# Mutational analysis of a minibinder against a Bacteroidota response regulator

The target was a response regulator from Bacteroidota.

Target sequence: MNYNGPVIVIEDDADDQEILEEVFIKLDYKNEIIFFSDGEEALKYLNRSDISPFLILSDINMPRLDGFALRNKIKTDAALQVKCIPYLFFSTASTQKAVIEAYSLSVQGFFLKQESMSELEKTISVIMEYWKRCVAPNSF

Starting minibinder sequence: SRLEREIAALERQLAAIQEEGRRLLEAVKANGGEMTPAMKREMDSILERYFNVLIEKLEKSIKLYELLN

A model of the two together, with the target as the first chain:
């Protein structure tokens, strides 16, 4: 796990990207924060041999390549799998697909988007602090 | 330790909430795959409770890591 690597945020809503950017600025983590609005563009970035992210925060409902499909591609790709990148879902999660995946995977990596800035800050800080202390990669 | 016992209790709560969700998904399946407004509200409540318990577990796990290191 690359604790100083970039945080990859995959979110197709520009307003939600701006809110998350403000949260990361306020929390002042040293990790670079890289936003993608498209799962396929995020996958192209991840396939570069010099990229070693700290973790991925992904929305579920995205055009062309949804969050579950992207996670499965990373999980089954030998070159990406060895990077041991935690893949966390970050969604309002009202769709049946999201509900099914949350419950059948017993996920530690499914988080609800909070409506208030302070609750969102708390959620992001808990995620960052937990994985900075994790001694073993998650097998999502 | 007390913190380890608290984390284990939260893990049991997560498992119980997951079971509630599984039962609701079976009820949706029995209803032809359609979620009624009541089922949608119940699912949202289950997901919110799961999220809140998960955050508490992670917070306590962070504290445990700090005490052990």
């Amino acid at each position: 796990m690359n604790y100083n690597g970039p945080v990859i945020v995959i979110e197709d809503d520009a307003d939600d990207q701006e809110i998350l950017e403000e949260v990361f600025i306020k929390l002042d983590y040293k990790n670079e924060i890289i936003f993608f609005s498209d799962g396929e563009e995020a996958l192209k970035y991840l396939n570069r041999s010099d990229i070693s992210p700290f973790l991925i925060l992904s929305d579920i409902n995205m055009p062309r390549l949804d969050g579950f499909a992207l996670r499965n591609k990373i999980k089954t790709d030998a070159a990406l799998q060895v990077k041991c990148i935690p893949y966390l879902f970050f969604s309002t999660a009202s769709t049946q697909k999201a509900v099914i995946e949350a419950y059948s995977l017993s996920v530690q990596g499914f988080f609800l988007k909070q409506e208030s800035m302070s609750e969102l800050e708390k959620t992001i800080s808990v995620i960052m602090e937990y994985w900075k202390r994790c001694v073993a990669p998650n097998s999502f | 330790s007390r913190l380890e016992r608290e984390i284990a209790a939260l893990e049991r709560q997560l498992a119980a909430i997951q079971e509630e969700g599984r039962r609701l998904l079976e009820a949706v399946k029995a209803n032809g795959g359609e979620m009624t407004p009541a089922m949608k509200r119940e699912m949202d409540s289950i997901l919110e409770r799961y999220f809140n318990v998960l955050i508490e577990k992670l917070e306590k796990s962070i504290k445990l890591y700090e005490l052990l290191n």

All structures and mutational effects were computed, not measured by experiment.

## 1. Positions 55 and 59

The predicted effect on binding of methionine in place of both Ile55 and Glu59 was strongly negative. In the binder's second helix, Ile55 had packed against target Phe111 and Val126, while Glu59 had touched Val126 and formed a salt bridge with target Lys122. The variant could not be placed reliably, leaving the cause unresolved, and the starting design remained the current lead.

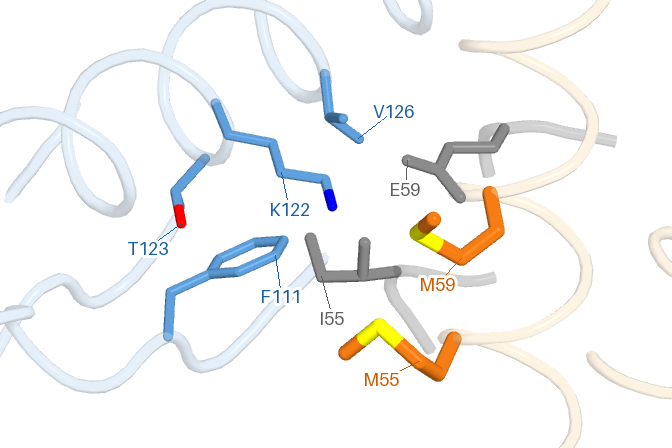
Methionine in place of Ile55 and Glu59 near target Phe111, Lys122 and Val126, with old side chains gray, new ones orange and target residues blue. Dashes in these pictures mark polar contacts in a single prediction; some don't hold up in repeat predictions, and the text doesn't count them.

## 2. Positions 17 and 59

A variant with glutamate in place of Ile17 and isoleucine in place of Glu59 was predicted to be a much weaker binder and was dropped. Ile17, in the first helix, had made no consistent target contact. Isoleucine at 59 removed the charge facing target Lys122, but without a dependable bound structure neither mutation could be singled out.

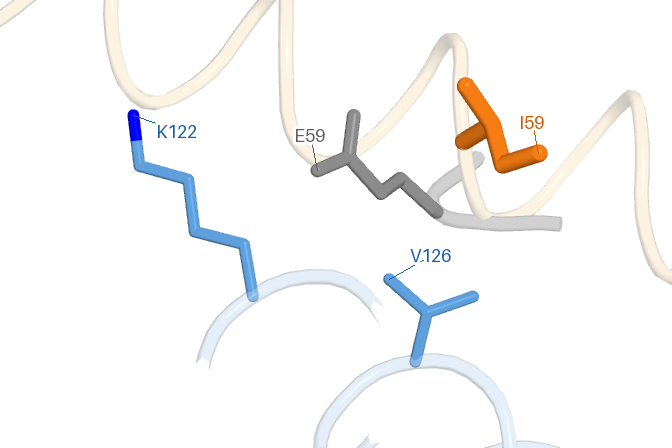
Isoleucine in place of Glu59, beside target Lys122 and Val126.

## 3. Position 55

Methionine in place of Ile55, alone, was expected to strengthen binding, and this variant became the current lead. Methionine retained target Phe111 and Val126 and also reached Thr123, suggesting that a longer, flexible chain fitted this surface better. Binder Tyr50 gained contact with target Phe110. The loss in step 1 therefore appeared to depend on methionine at 59.

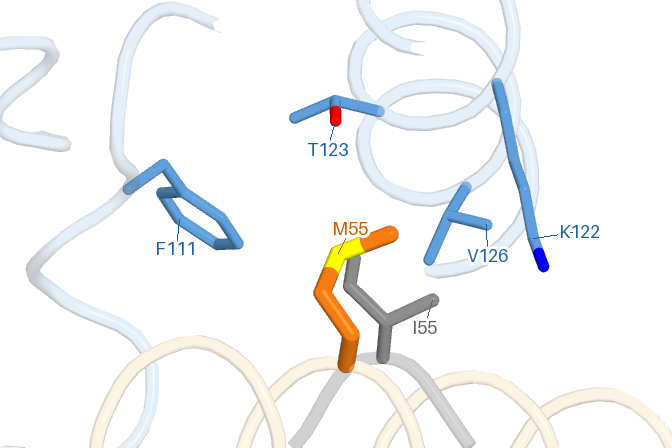
Methionine in place of Ile55, beside target Phe111, Thr123 and Val126.

## 4. Position 54

With phenylalanine in place of Leu54, the complex was predicted to form less readily, so leucine stayed. The ring kept this second-helix position against target Phe111 and added Gly109. Elsewhere, binder Leu47 gained target Tyr103, while binder Ile62 lost target Val126. The extra bulk may have shifted the helix.

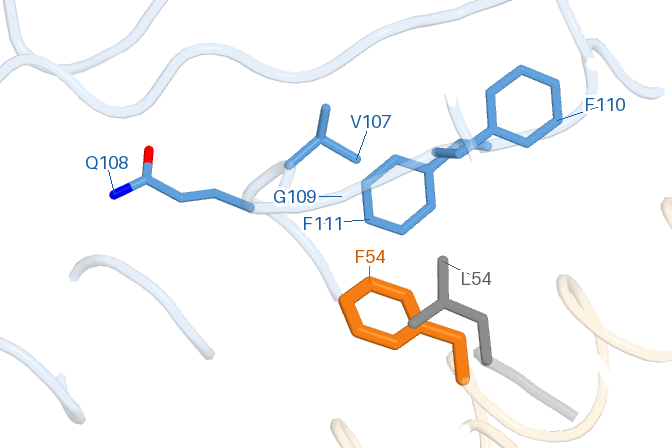
Phenylalanine in place of Leu54, beside target Gly109 and Phe111.

## 5. Position 51

The main finding for histidine in place of Phe51 was a stronger predicted interaction, and the mutation was kept. Histidine preserved second-helix packing against target Phe111, Leu112 and Thr123 and added hydrogen bonds to Gln114 and the Leu112 backbone. Its ring nitrogens probably satisfied polar groups that phenylalanine could only cover. Binder Met55 also gained contact with target Lys122.

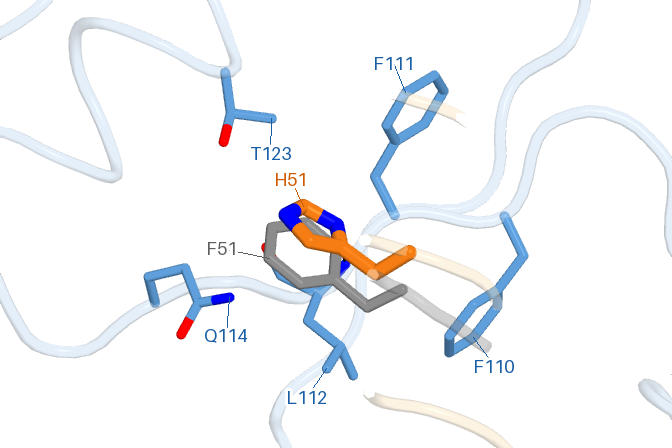
Histidine in place of Phe51, beside target Phe111, Leu112 and Gln114.

## 6. Positions 21 and 62

Leucine in place of Gly21 and lysine in place of Ile62 had a large negative effect on predicted binding and were discarded. Gly21, in the first helix, had lacked a regular target partner, whereas Ile62, in the second, had rested against target Glu129, Tyr130 and Arg133. Crowding by leucine or repulsion between lysine and Arg133 was conceivable, but no credible complex emerged to support either explanation.

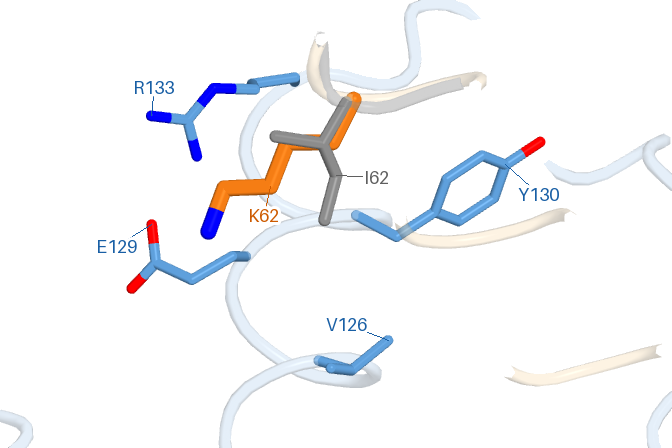
Lysine in place of Ile62, superimposed on the earlier design's pose beside target Glu129, Tyr130 and Arg133.

## 7. Positions 25 and 66

Built from the current lead, the variant with alanine in place of Leu25 and aspartate in place of Glu66 was the stronger predicted binder and replaced it. In the first helix, Leu25 had packed against target Ile100, while alanine only grazed Val99, Ile100 and Tyr103. Near the binder's C-terminus, aspartate preserved the salt bridge to target Arg133.

Target Gln96 gained a hydrogen bond with the binder's Gly33 backbone and packing from binder Met35, and binder Met43 reached target Ser94. Shorter side chains may have let the binder settle differently, although neither mutation was tested alone.

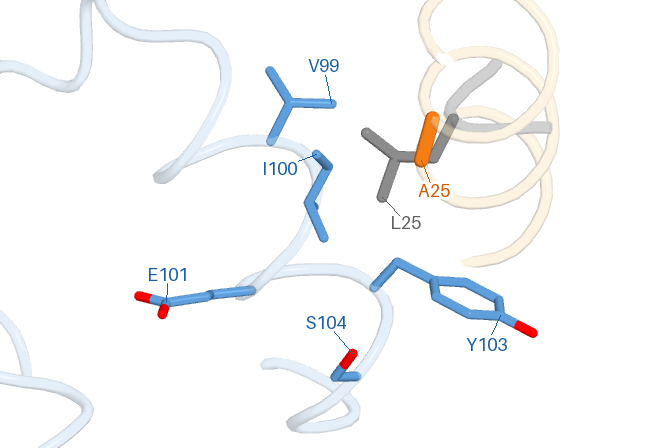
Alanine in place of Leu25, beside target Val99, Ile100 and Tyr103.

## 8. Position 55

Serine in place of Met55 was expected to weaken binding and was not retained. Methionine had spanned target Phe111, Lys122, Thr123 and Val126, whereas serine only brushed Phe111 and Val126, probably leaving this patch underfilled. Binder His51 gained target Thr123, but Gly33 and Met35 lost target Gln96, and Met43 lost target Val99.

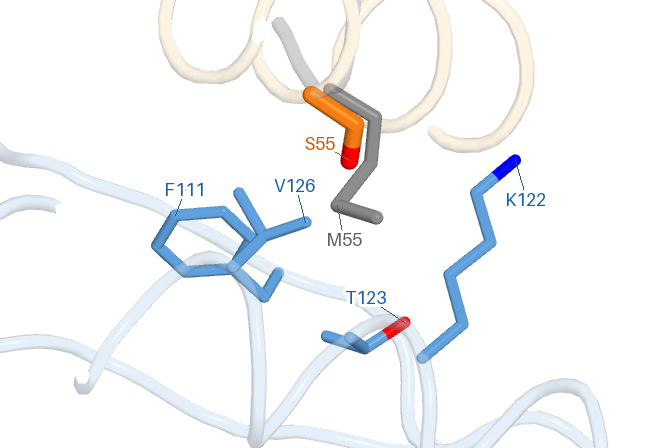
Serine in place of Met55, beside target Phe111, Lys122, Thr123 and Val126.

## 9. Positions 51 and 58

With methionine in place of His51 and threonine in place of Leu58, the complex was predicted to form far less readily, and the current lead stood. Methionine could not reproduce histidine's hydrogen bonds, and threonine offered less nonpolar surface where Leu58, in the second helix, had met target Phe111, Val126, Tyr130 and Trp131. Either could have contributed, but the variant's placement was too uncertain to tell.

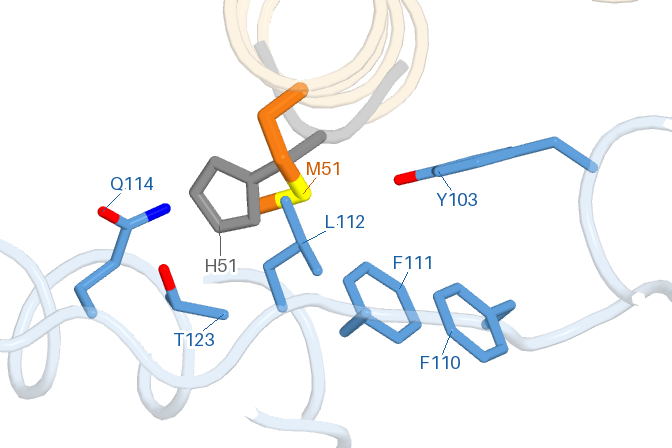
Methionine in place of His51, beside target Phe111, Leu112 and Gln114.

## 10. Position 18

Asparagine in place of Gln18 left the predicted interaction essentially unchanged and was not adopted. From the first helix, glutamine had touched target Ser106 and hydrogen-bonded to the Val107 backbone. The shorter amide met target Tyr103 instead, and binder Met43 lost target Ser94. The two arrangements appeared comparable in value.

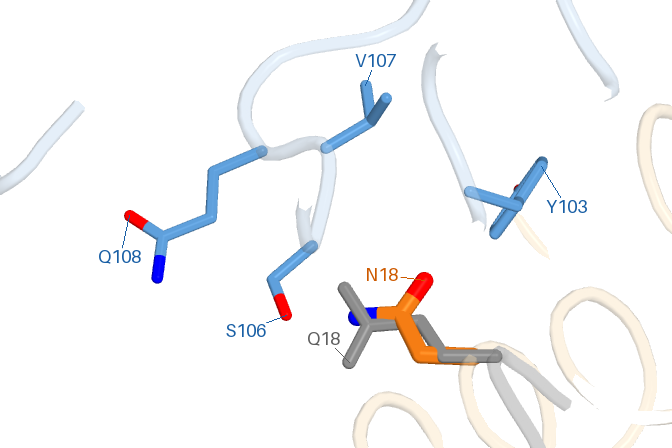
Asparagine in place of Gln18, beside target Tyr103, Ser106 and Val107.

## 11. Position 47

The computed effect of methionine in place of Leu47 on binding was about neutral, and leucine was retained. This second-helix position kept target Phe110 and added Ala93 and Leu112. The gain may have been offset elsewhere, as binder Gly33 lost its hydrogen bond to target Gln96 and binder Met43 lost target Ser94.

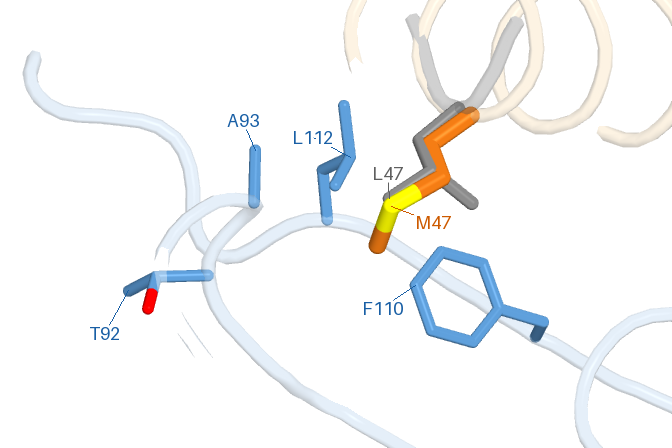
Methionine in place of Leu47, beside target Ala93, Phe110 and Leu112.

## 12. Positions 48 and 58

A variant carrying histidine in place of Glu48 and tyrosine in place of Leu58 was modelled as the stronger binder and became the current lead. In the second helix, His48 packed against target Leu112, which glutamate had scarcely reached. Tyr58 kept target Phe111, Val126, Tyr130 and Trp131, added Ile127 and hydrogen-bonded to Trp131. A large ring with a polar tip plausibly suited this aromatic pocket, although the step did not separate the two mutations.

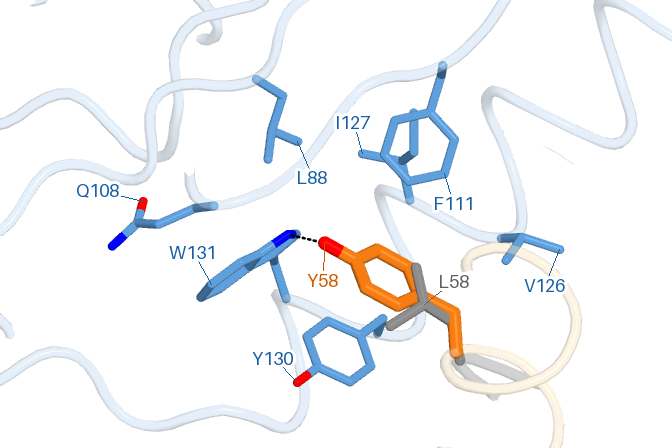
Tyrosine in place of Leu58, beside target Phe111, Ile127, Tyr130 and Trp131.

## 13. Position 35

Tyrosine in place of Met35 was expected to leave binding about the same and was not carried forward. This loop methionine had only skimmed target Thr95 and Ile100, and tyrosine made similarly marginal contact with Ile100. Although binder Ile46 gained target Tyr103, the ring itself apparently found little to engage.

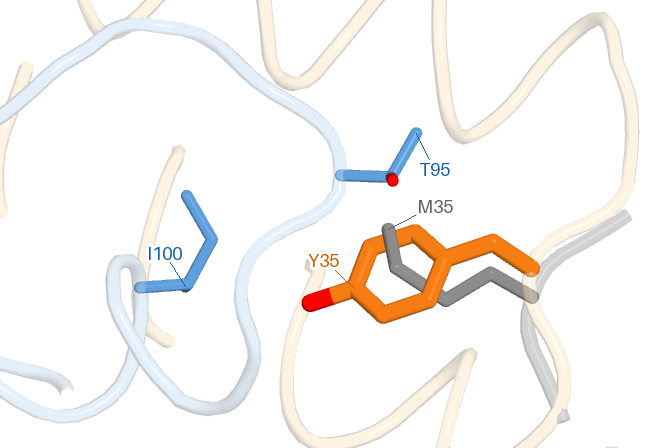
Tyrosine in place of Met35, beside target Thr95 and Ile100.

## 14. Position 59

With serine in place of Glu59, the complex was predicted to form about as readily, and glutamate stayed. Serine gave up the salt bridge to target Lys122 and most of the contact with Val126. The bridge thus seemed dispensable in this design, making its removal alone an unlikely explanation for steps 1 and 2, which both put a hydrophobic residue here.

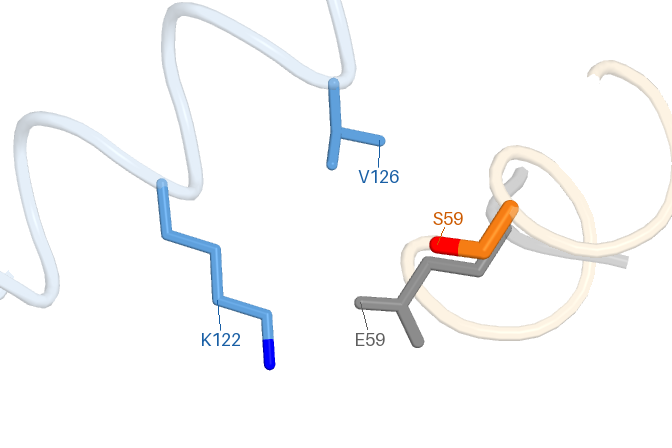
Serine in place of Glu59, beside target Lys122 and Val126.

## 15. Position 55

The key result for arginine in place of Met55 was a weaker predicted interaction, so methionine remained. Arginine formed a salt bridge with target Glu119 and a hydrogen bond with Thr123, and still touched Val126. However, it lost target Phe111 and brought positive charge close to Lys122, costs that probably outweighed the new polar contacts.

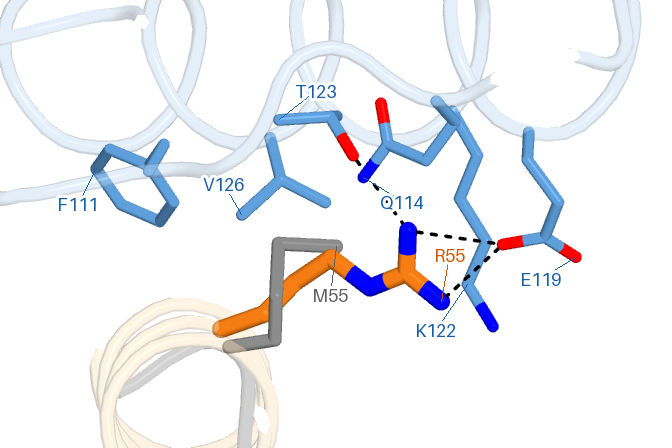
Arginine in place of Met55, beside target Phe111, Glu119, Lys122 and Thr123.

## 16. Position 43

The effect of glutamine in place of Met43 on predicted binding was roughly neutral, and the current lead was unchanged. Early in the second helix, glutamine kept target Ile100, added packing against Val99 and hydrogen-bonded to its backbone. That bond may merely have repaid the cost of removing the amide from water.

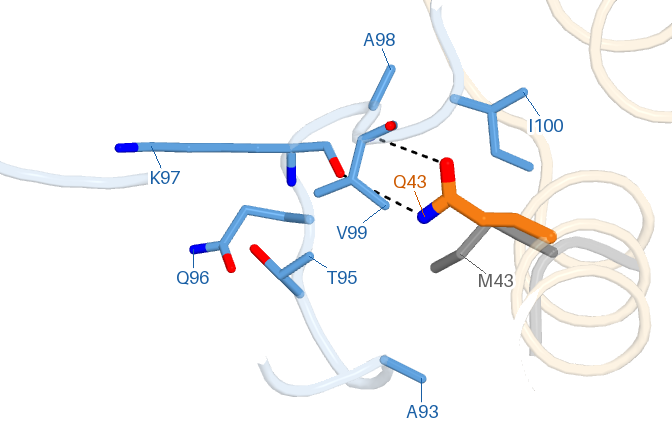
Glutamine in place of Met43, beside target Val99 and Ile100.

## 17. Position 22

The variant with lysine in place of Arg22 was predicted to bind about as strongly as the current lead and was set aside. Arginine had reached target Ser104 from the first helix, whereas lysine found no lasting partner, suggesting that this contact contributed little.

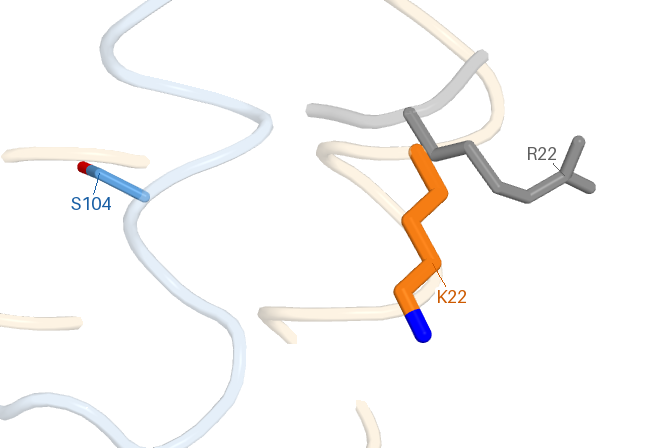
Lysine in place of Arg22, beside target Ser104.

## 18. Position 58

Valine in place of Tyr58 was expected to weaken binding greatly, and tyrosine was kept. Valine touched target Val126, Tyr130 and Phe140 but lost Phe111, Ile127 and Trp131, including the hydrogen bond. The short, branched side chain probably could not fill the pocket, which may also have applied to threonine in step 9.

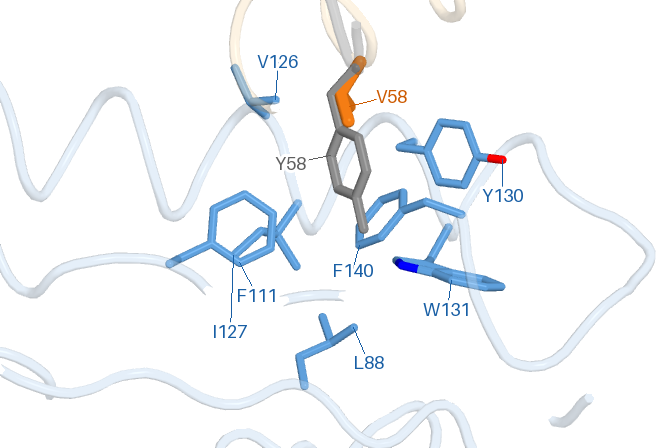
Valine in place of Tyr58, beside target Phe111, Val126, Tyr130, Trp131 and Phe140.

## Final design and target preferences

The best design came from step 12 and was predicted to bind far more strongly than the starting sequence. Its mutations introduced Ala25, His48, His51, Met55, Tyr58 and Asp66.

Final sequence: SRLEREIAALERQLAAIQEEGRRLAEAVKANGGEMTPAMKREMDSILHRYHNVLMEKYEKSIKLYDLLN

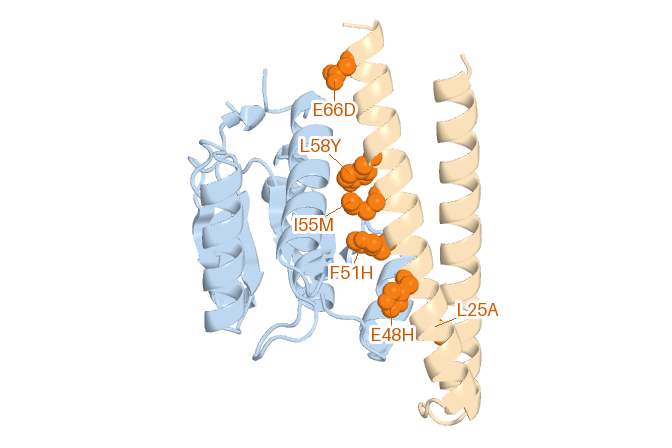
The final complex, with the target pale blue, the binder pale orange and side chains that differ from the start as orange spheres.

The predictions favored an interface carried by the binder's second helix, with positions 51, 54, 55 and 58 gathered around target Phe111. They preferred a hydrogen-bonding histidine at 51, leucine over phenylalanine at 54, a long uncharged methionine at 55, and tyrosine reaching target Trp131 at 58. Binder Leu47 and Tyr50 covered target Tyr103 and Phe110, while Ile62 and an acidic residue at 66 met target Arg133. Ala25, His48 and Asp66 were supported only as parts of paired mutations.

The single mutations tried at binder positions 18, 22, 35, 43 and 47 made little predicted difference. The predictions disfavored short side chains at 55 and 58, arginine at 55 and extra bulk at 54. On the less direct evidence of paired mutations, they also argued against hydrophobic residues at 59 and against combining leucine at 21 with lysine at 62.